The target is a STAS/SEC14 domain-containing protein from an unclassified Haloarcula.

Target sequence: MSATESVQNWDVRIEDNTVVVELPENIKFDQQTGEKINQQFFVATGQTHVESVLTLLRVEEPLSSGLFEEVKRGANKAAVDGATRWAIYFQEKIKGMAFESNIEGLETKVFENEQRARDWVY

Starting binder sequence: SSEDLEKYVELMKYVFEEVERRAKTMNEEERERLIEEKFRYLEEQGKKMGIAAEDVYFYLKAIKKNLEKFIEKLVEQ

Computed backbone of the complex, before any changes:
Amino acid sequence: MSATESVQNWDVRIEDNTVVVELPENIKFDQQTGEKINQQFFVATGQTHVESVLTLLRVEEPLSSGLFEEVKRGANKAAVDGATRWAIYFQEKIKGMAFESNIEGLETKVFENEQRARDWVY
Amino acid sequence: SSEDLEKYVELMKYVFEEVERRAKTMNEEERERLIEEKFRYLEEQGKKMGIAAEDVYFYLKAIKKNLEKFIEKLVEQ
């Protein structure tokens, strides 16, 4: 028996006081997917012990305008919920800056090194 | 296309790094002139490469914000 599994491999989880959003290399990061991620993200940032956010943005495709509205919605919710720091790990600095520019109300930084991003928010 | 946008992102990276390097030895007026010149260049190149105007606008806005942050840190010592 042989079957190819189709797996949704993005993840939203809480590690200590940080909401971690992990977005894999081959994700189609369109508006619909962003909405689904936000549904889980909103629940996570609502937990009383959450103080920060870490996005592991491993996406190979460049970001486009269709995604940016969902990033804005996520950022507004996180800020209202009291998160104070949002680290973004991305391979390309310009793409990370583009993601970051939609995040207001909390301190944000873009990192080319995942461990440095983690160190900054923990 | 996705490939064209990726090339544009690479161009923006090159320009961003060039401004960072040159701004260290410039006064405020020189930095403002350099940034304005490079943004005009990037906007023109985006059009030539067929990048959607909304994407060009969004990326240039993000780069401008980040250059302003860099300049603020540069003058704070």
């Amino acid at each position: 028996m042989s079957a190819t599994e189709s797996v949704q491999n993005w993840d939203v989880r809480i590690e200590d006081n940080t909401v971690v959003v992990e977005l894999p290399e081959n994700i189609k990061f369109d508006q619909q997917t962003g909405e689904k991620i936000n549904q889980q993200f909103f629940v996570a940032t609502g937990q009383t012990h959450v103080e920060s956010v870490l996005t592991l943005l491993r996406v190979e495709e460049p970001l486009s305008s269709g995604l940016f509205e969902e990033v804005k919605r996520g950022a507004n919710k996180a800020a209202v919920d009291g998160a104070t720091r949002w680290a973004i790990y991305f391979q390309e600095k310009i793409k990370g800056m583009a993601f970051e520019s939609n995040i207001e109300g909390l301190e944000t930084k873009v990192f080319e090194n995942e461990q440095r991003a983690r160190d900054w928010v923990y | 296309s996705s490939e064209d946008l990726e090339k544009y992102v690479e161009l923006m990276k090159y320009v961003f790094e060039e401004v960072e390097r040159r701004a260290k030895t410039m006064n405020e007026e020189e930095r403002e002139r350099l940034i304005e010149e490079k943004f005009r260049y990037l906007e023109e190149q985006g059009k030539k490469m067929g990048i959607a105007a909304e994407d060009v606008y969004f990326y240039l806005k993000a780069i401008k914000k980040n250059l302003e942050k860099f300049i603020e840190k540069l003058v704070e010592q």

All structures and outcomes here are computed, and none has been confirmed by experiment.

## Round 1: Moving a hydroxyl

What happens when the binder changes phenylalanine 16 to tyrosine in helix 1 and tyrosine 59 to phenylalanine in helix 3? The calculation strongly disfavors the pair, so the starting sequence remains the working design.

Originally, Phe16 rests against target Lys93 and Met97, while Tyr59 meets target Ile94 and Ala98 and hydrogen-bonds to the backbone of Leu63. The variant cannot be placed reliably. Phenylalanine lacks the hydroxyl for that bond, a plausible cause, though either replacement could be responsible.

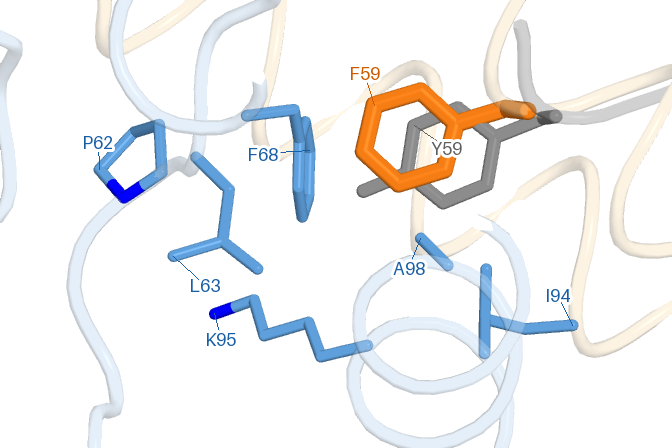
Binder tyrosine 59 to phenylalanine, with the old side chain gray, the new one orange, and target residues including Leu63, Ile94 and Ala98 blue. Each close-up shows one of several predicted models, with close polar atoms joined by dashes; the text counts only contacts that most of the models share.

## Round 2: Alanine and an amide

How do glutamate 6 to alanine and tyrosine 59 to asparagine fare? They score far below the working design.

No dependable complex emerges. In binder helix 1, alanine cannot keep Glu6's salt bridge to target Lys95. Asparagine can hydrogen-bond, but is probably too short to reach target Leu63 as tyrosine does.

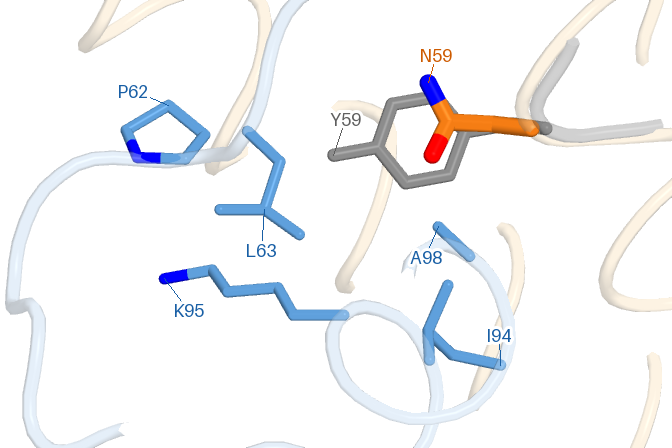
Binder tyrosine 59 to asparagine, overlaid on the earlier pose near target Leu63 and Ile94.

## Round 3: A ring and two lysines

What follows from phenylalanine 16 to alanine, lysine 65 to asparagine and lysine 69 to arginine? The modelled interaction gets much weaker.

In the working design's helix 3, Lys65 only grazes target Ser101 and Ile103, while Lys69 pairs with target Glu100. Arginine preserves that charge, so losing the binder's Phe16 ring is a reasonable suspect, but the variant's placement is too uncertain to tell.

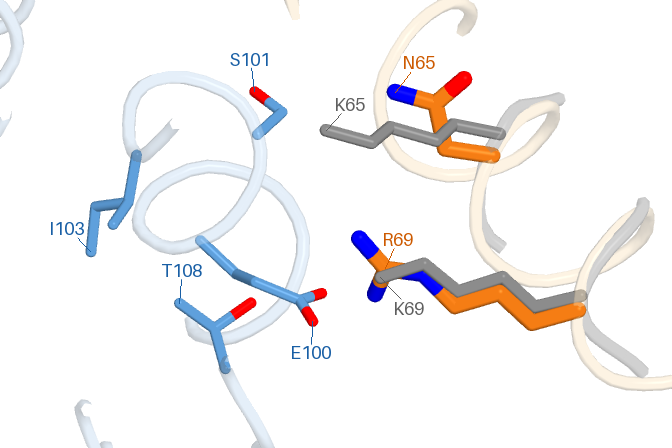
Binder lysine 69 to arginine and lysine 65 to asparagine, overlaid on the earlier pose near target Glu100, Ser101 and Ile103.

## Round 4: One carbon shorter

What about leucine 5 to valine with glutamate 54 to aspartate? This is computed to be unfavorable.

In binder helix 1, valine retains leucine's contact with target Pro62. In helix 3, Glu54 lies against target Ser65, which aspartate hardly reaches. Both replacements conserve the chemistry, so reduced reach may explain the loss.

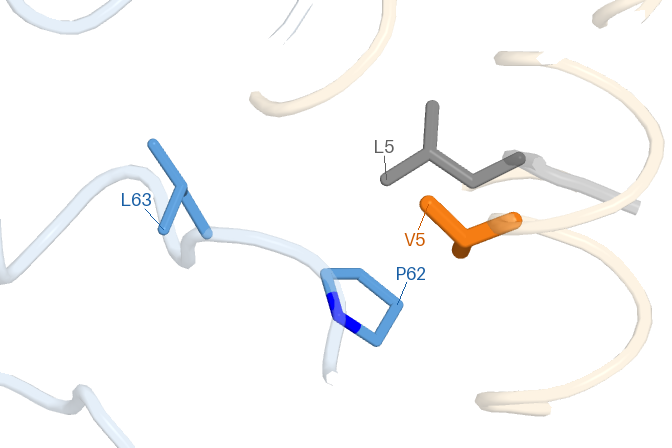
Binder leucine 5 to valine beside target Pro62 and Leu63.

## Round 5: Acids in helix 3

How does the binder respond to tyrosine 59 to glutamate and asparagine 66 to aspartate? The variant is heavily disfavored by the calculation.

The original residues cover target Ile94, Ala98 and, in Asn66's case, Met97. Burying carboxylates against these nonpolar side chains is probably costly, although there is no trustworthy arrangement to inspect.

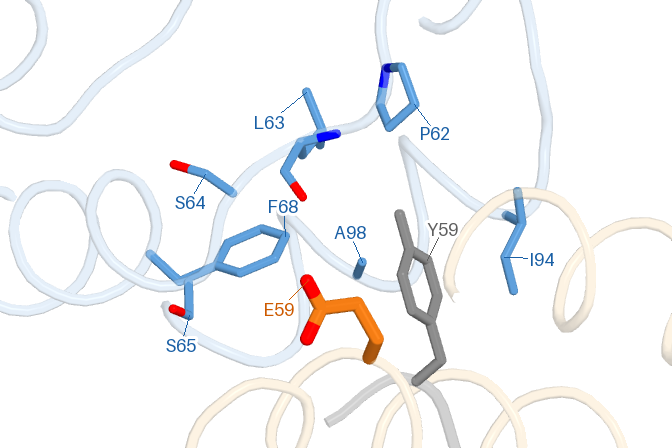
Binder tyrosine 59 to glutamate among target Leu63, Phe68, Ile94 and Ala98.

## Round 6: Two rings and an alanine

What comes of phenylalanine 16 to serine, tyrosine 59 to leucine and alanine 62 to glutamate? Together they score far below the working design.

Binder Ala62, in helix 3, sits against target Ala98, where a long, charged side chain may not fit. Two aromatic contacts are also replaced, and the binding mode is unresolved, so the causes cannot be separated.

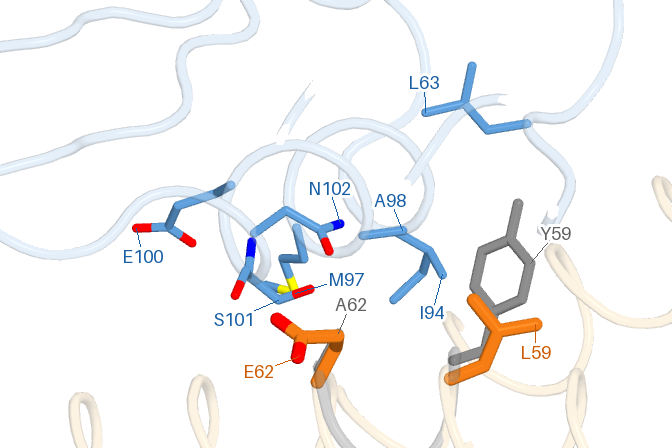
Binder tyrosine 59 to leucine and alanine 62 to glutamate, overlaid on the earlier pose near target Ile94, Met97 and Ala98.

## Round 7: Proline and glutamine

Where do leucine 5 to proline and tyrosine 59 to glutamine lead? They make the modelled interaction much weaker.

The prediction settles on no clear complex. Proline may distort binder helix 1 beside target Pro62, and glutamine offers no ring to lay against target Ile94 and Ala98.

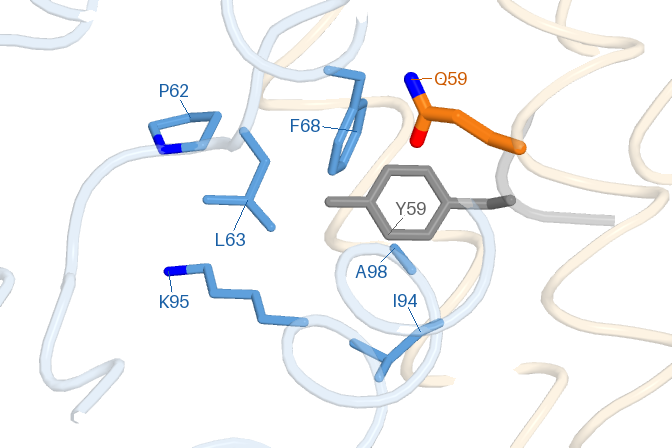
Binder tyrosine 59 to glutamine near target Leu63, Ile94 and Ala98.

## Round 8: Three charged positions

What is the effect of glutamate 6 to proline, aspartate 55 to phenylalanine and lysine 73 to arginine? It is computed to be highly unfavorable.

In binder helix 3, Asp55 hydrogen-bonds to the backbone of target Ser65, while Lys73 has no consistent partner. A phenyl ring cannot make that bond, and proline may disturb helix 1. Either could explain why the variant lacks a reliable placement.

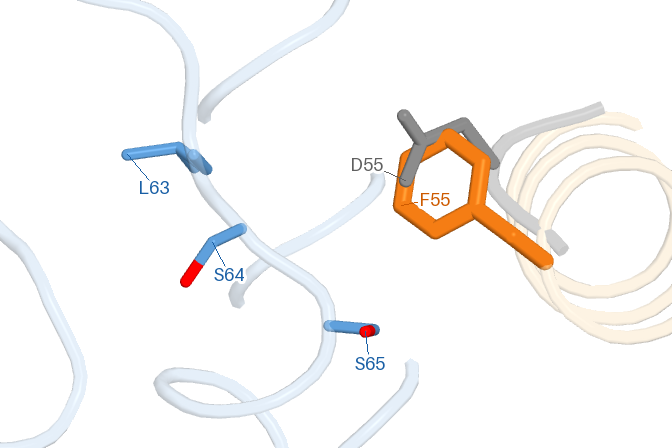
Binder aspartate 55 to phenylalanine beside target Leu63, Ser64 and Ser65.

## Round 9: Both ends and position 59

How do serine 2 to arginine, tyrosine 59 to valine and lysine 73 to tryptophan perform? The calculation strongly disfavors them.

Binder Ser2 only brushes target Glu61 and Pro62, making it peripheral, like Lys73. The new geometry is uncertain, but suspicion falls on valine, which supplies neither tyrosine's ring nor its hydroxyl.

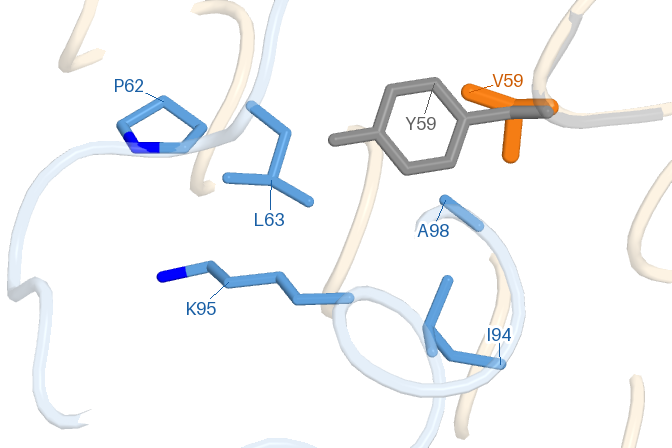
Binder tyrosine 59 to valine, overlaid on the earlier pose near target Leu63, Ile94 and Ala98.

## Round 10: An extra carbon and a hydroxyl

What happens with valine 9 to isoleucine and phenylalanine 58 to tyrosine? The modelled interaction gets much stronger, and both replacements enter the working design.

In binder helix 1, Val9 touches target Glu92 and Ile94, whereas isoleucine spans Pro62 and Ile94. In helix 3, Tyr58 keeps phenylalanine's contact with target Phe68, adds Ser65 and Asn102, and hydrogen-bonds to Glu69. Fuller packing and the new bond may both contribute.

Elsewhere, binder Tyr59 gains contact with target Phe68. The apparent costs are that binder Met12 leaves target Ile94 and binder Lys61 approaches the similarly charged target Lys72.

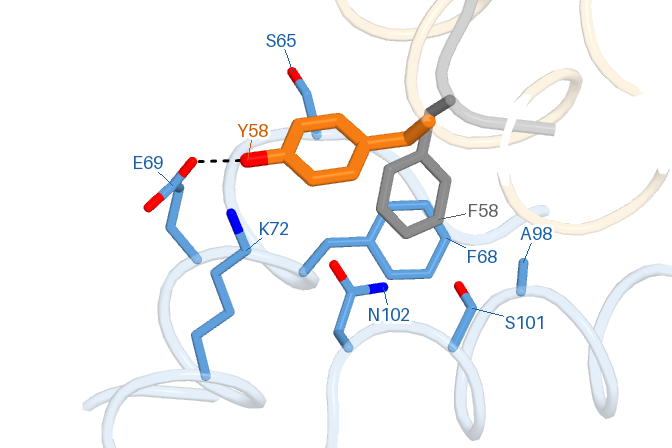
Binder phenylalanine 58 to tyrosine among target Ser65, Phe68, Glu69 and Asn102.

## Round 11: Removing and reversing charge

What do aspartate 55 to leucine and lysine 69 to glutamate do? They score far below the new working design.

Binder Leu55 still touches target Ser64 but loses aspartate's hydrogen bonds to the backbone and side chain of Ser65. Reversing the charge at binder position 69 removes the salt bridge to target Glu100, and binder Tyr59 loses packing against target Leu63. The lost polar pairings probably matter.

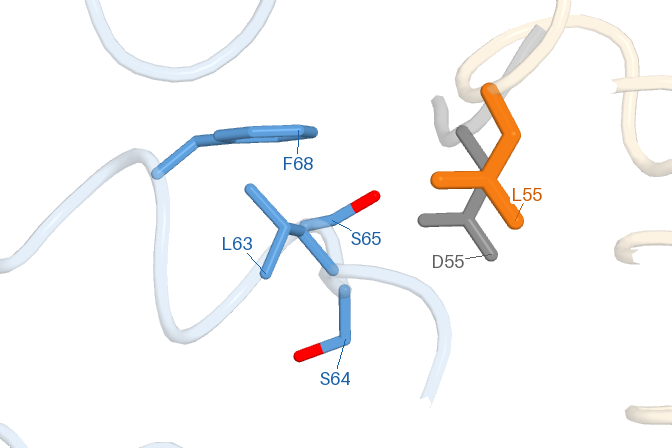
Binder aspartate 55 to leucine near target Ser64 and Ser65.

## Round 12: Three aromatic replacements

What results from phenylalanine 16 to tyrosine, tyrosine 59 to histidine and alanine 62 to phenylalanine? The combination is computed to be very unfavorable.

No credible docking is found. Histidine may fall short of the target's Leu63 backbone, and a ring in place of binder Ala62 may crowd target Ala98.

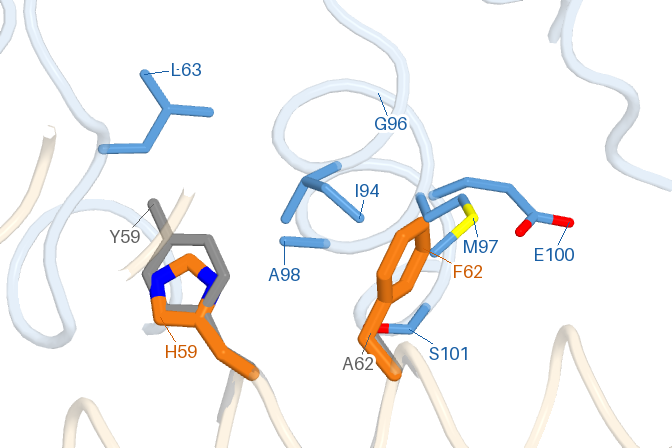
Binder tyrosine 59 to histidine and alanine 62 to phenylalanine, overlaid on the earlier pose near target Leu63, Met97 and Ala98.

## Round 13: Smaller side chains

How do glutamate 6 to aspartate, phenylalanine 16 to leucine and tyrosine 58 to serine fare? The modelled interaction gets weaker.

Binder Asp6 keeps the bridge to target Lys95 and adds Pro62, while Leu16 retains target Met97 but loses Lys93. Ser58 keeps only target Phe68, giving up the Glu69 hydrogen bond. Gains elsewhere, including a bridge from binder Glu20 to target Lys93, apparently cannot make up for the missing rings.

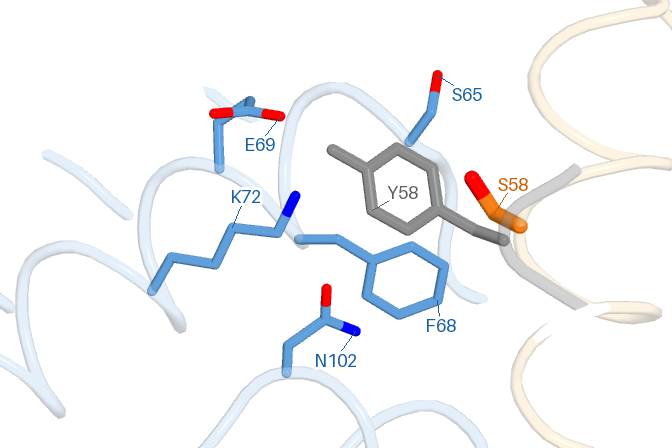
Binder tyrosine 58 to serine near target Phe68, Glu69 and Asn102.

## Round 14: Polar positions in helix 1

What about serine 2 to asparagine with lysine 13 to arginine? The calculation favors this pair, and both are carried forward.

Binder Asn2 rests on target Pro62, which serine only skims. Arg13 keeps lysine's contact with target Ile94 and adds a salt bridge to Glu92, perhaps because its broad charged group reaches farther. Either replacement could supply the gain.

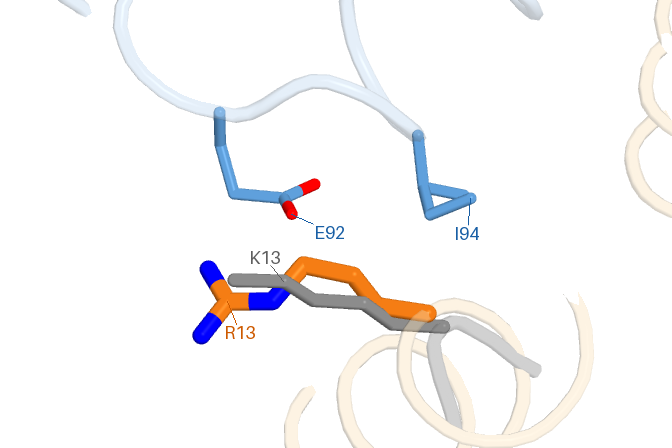
Binder lysine 13 to arginine beside target Glu92 and Ile94.

## Round 15: An acid and a base

What follows from leucine 5 to aspartate and glutamate 54 to lysine? The variant scores far below the working design.

Its position on the target is poorly defined. Aspartate seems a poor substitute for leucine against the nonpolar ring of target Pro62, though the charge reversal beside target Ser65 may also contribute.

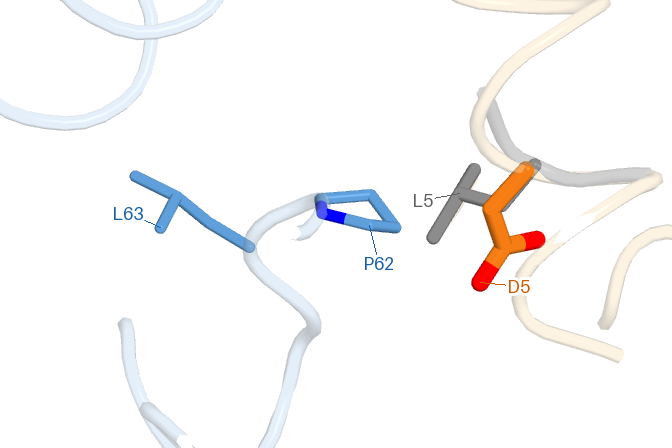
Binder leucine 5 to aspartate, overlaid on the earlier pose beside target Pro62 and Leu63.

## Round 16: Trading polarity

How does the binder respond to methionine 12 to glutamine and glutamate 54 to leucine? The pair is disfavored by the calculation.

Binder Met12, in helix 1, is back against target Ile94 in the working design, and glutamine keeps that contact. Leu54 likewise stays on target Ser65, but binder Glu17 loses a salt bridge to target Lys93. That loss, or a polar amide against isoleucine, may account for the result.

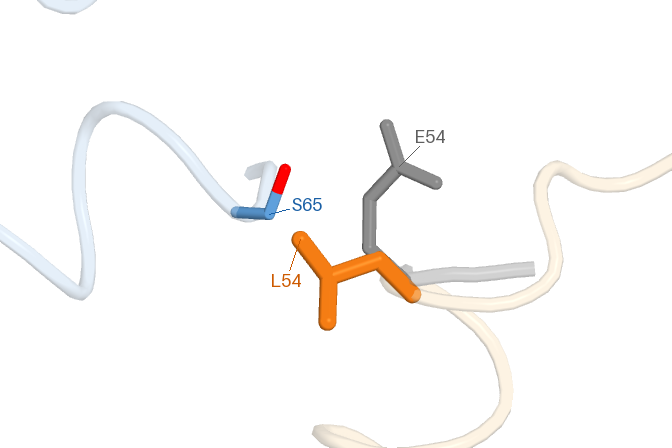
Binder glutamate 54 to leucine beside target Ser65.

## Round 17: Serine and asparagine

Where do isoleucine 9 to serine and aspartate 55 to asparagine lead? The modelled interaction becomes far weaker.

Binder Ile9 touches target Pro62, Ile94 and Lys95, whereas serine scarcely reaches Ile94. Asn55 keeps the backbone hydrogen bond to target Ser65 but loses the side-chain one. Binder Arg13 and Glu17 also lose their bridges to target Glu92 and Lys93, suggesting a wider loosening of helix 1.

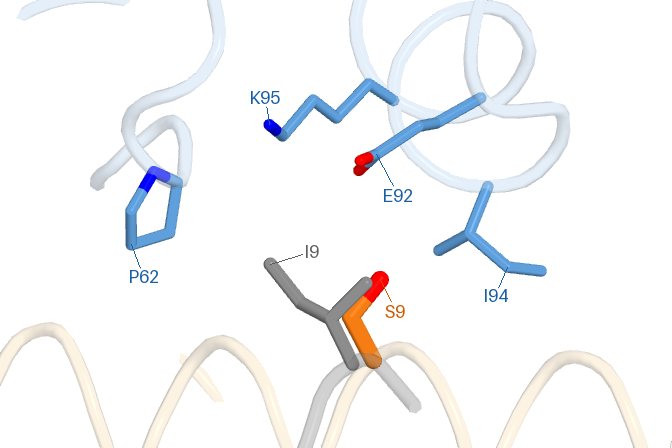
Binder isoleucine 9 to serine among target Pro62, Ile94 and Lys95.

## Round 18: Three glutamates

What comes of glutamate 6 to serine, glutamate 17 to aspartate and glutamate 54 to leucine? They score above the working design, which takes on all three.

Binder Ser6 gives up the bridge to target Lys95 and only grazes Pro62, and binder Ile9 also leaves Lys95. Asp17 maintains the bridge to target Lys93, and Leu54 the contact with target Ser65. These contacts do not explain the gain. Since Leu54 also appears in round 16, Gln12 looks the likelier problem there.

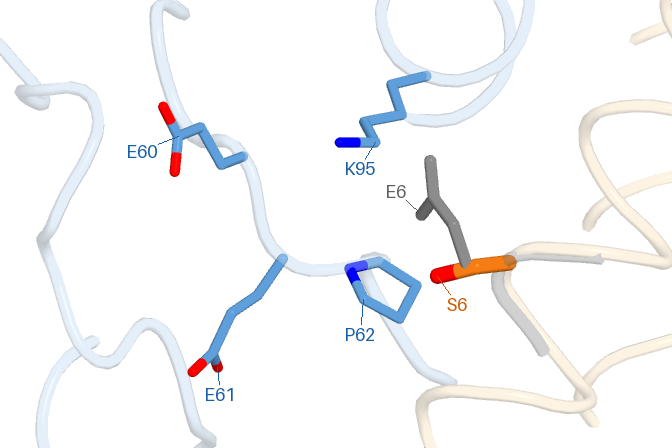
Binder glutamate 6 to serine near target Glu61, Pro62 and Lys95.

## Round 19: Glutamine and leucine

What happens with methionine 12 to glutamine and glutamate 68 to leucine? This is computed to be strongly unfavorable, and neither replacement is kept.

The variant has no convincing placement. Binder Glu68, in helix 3, has no regular target partner, so suspicion again falls on glutamine beside target Ile94, although Leu68 could affect the binder itself.

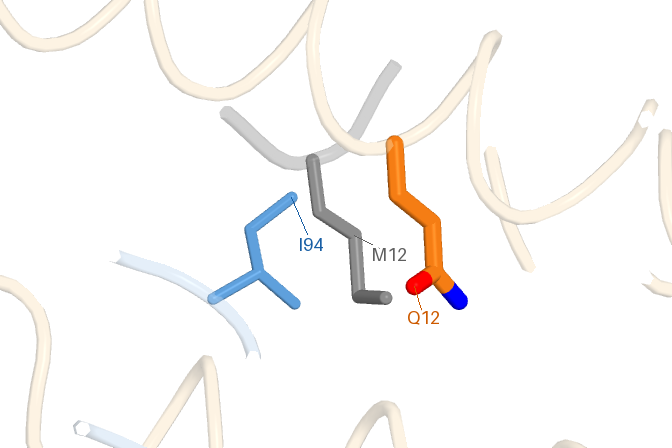
Binder methionine 12 to glutamine beside target Ile94.

## What the predictions favor

The best design comes from round 18 and scores far above the start, with a confidently predicted interface. It carries the new residues Asn2, Ser6, Ile9, Arg13, Asp17, Leu54 and Tyr58.

Final binder sequence: SNEDLSKYIELMRYVFDEVERRAKTMNEEERERLIEEKFRYLEEQGKKMGIAALDVYYYLKAIKKNLEKFIEKLVEQ

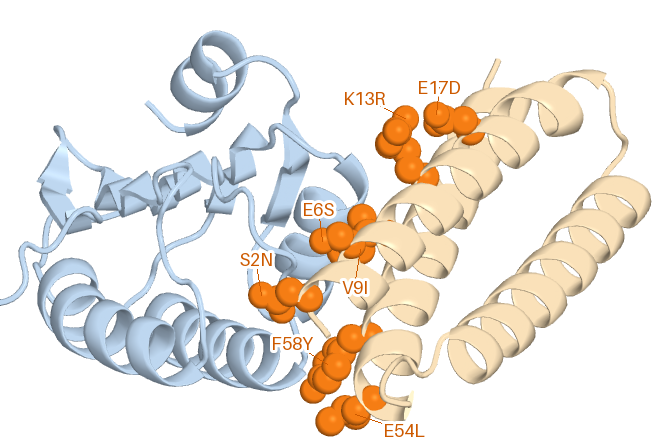
The whole final complex, with the target pale blue, the binder pale orange and side chains that differ from the start as orange spheres.

Because every round combines replacements, preferences at individual positions are inferences. On binder helix 3, the predictions favor neighboring tyrosines that both pack and hydrogen-bond. Tyr58 lies against target Phe68 and bonds to Glu69 and Lys72, while Tyr59 covers target Phe68, Ile94 and Ala98 and bonds to the Leu63 backbone. Around them, the favored binder has aspartate at 55 for target Ser65, a small residue at 62 against target Met97 and Ala98, and a positive charge at 69 for target Glu100.

On helix 1, the predictions favor substantial nonpolar side chains at binder positions 5, 9, 12 and 16, covering target Pro62, Ile94 and Met97. Arginine at 13 and an acid at 17 complement target Glu92 and Lys93, whereas the bridge to target Lys95 appears dispensable.

The calculations argue against replacing either binder tyrosine or Asp55, shrinking the nonpolar contacts or making them polar, adding bulk or charge at position 62, and putting proline into helix 1.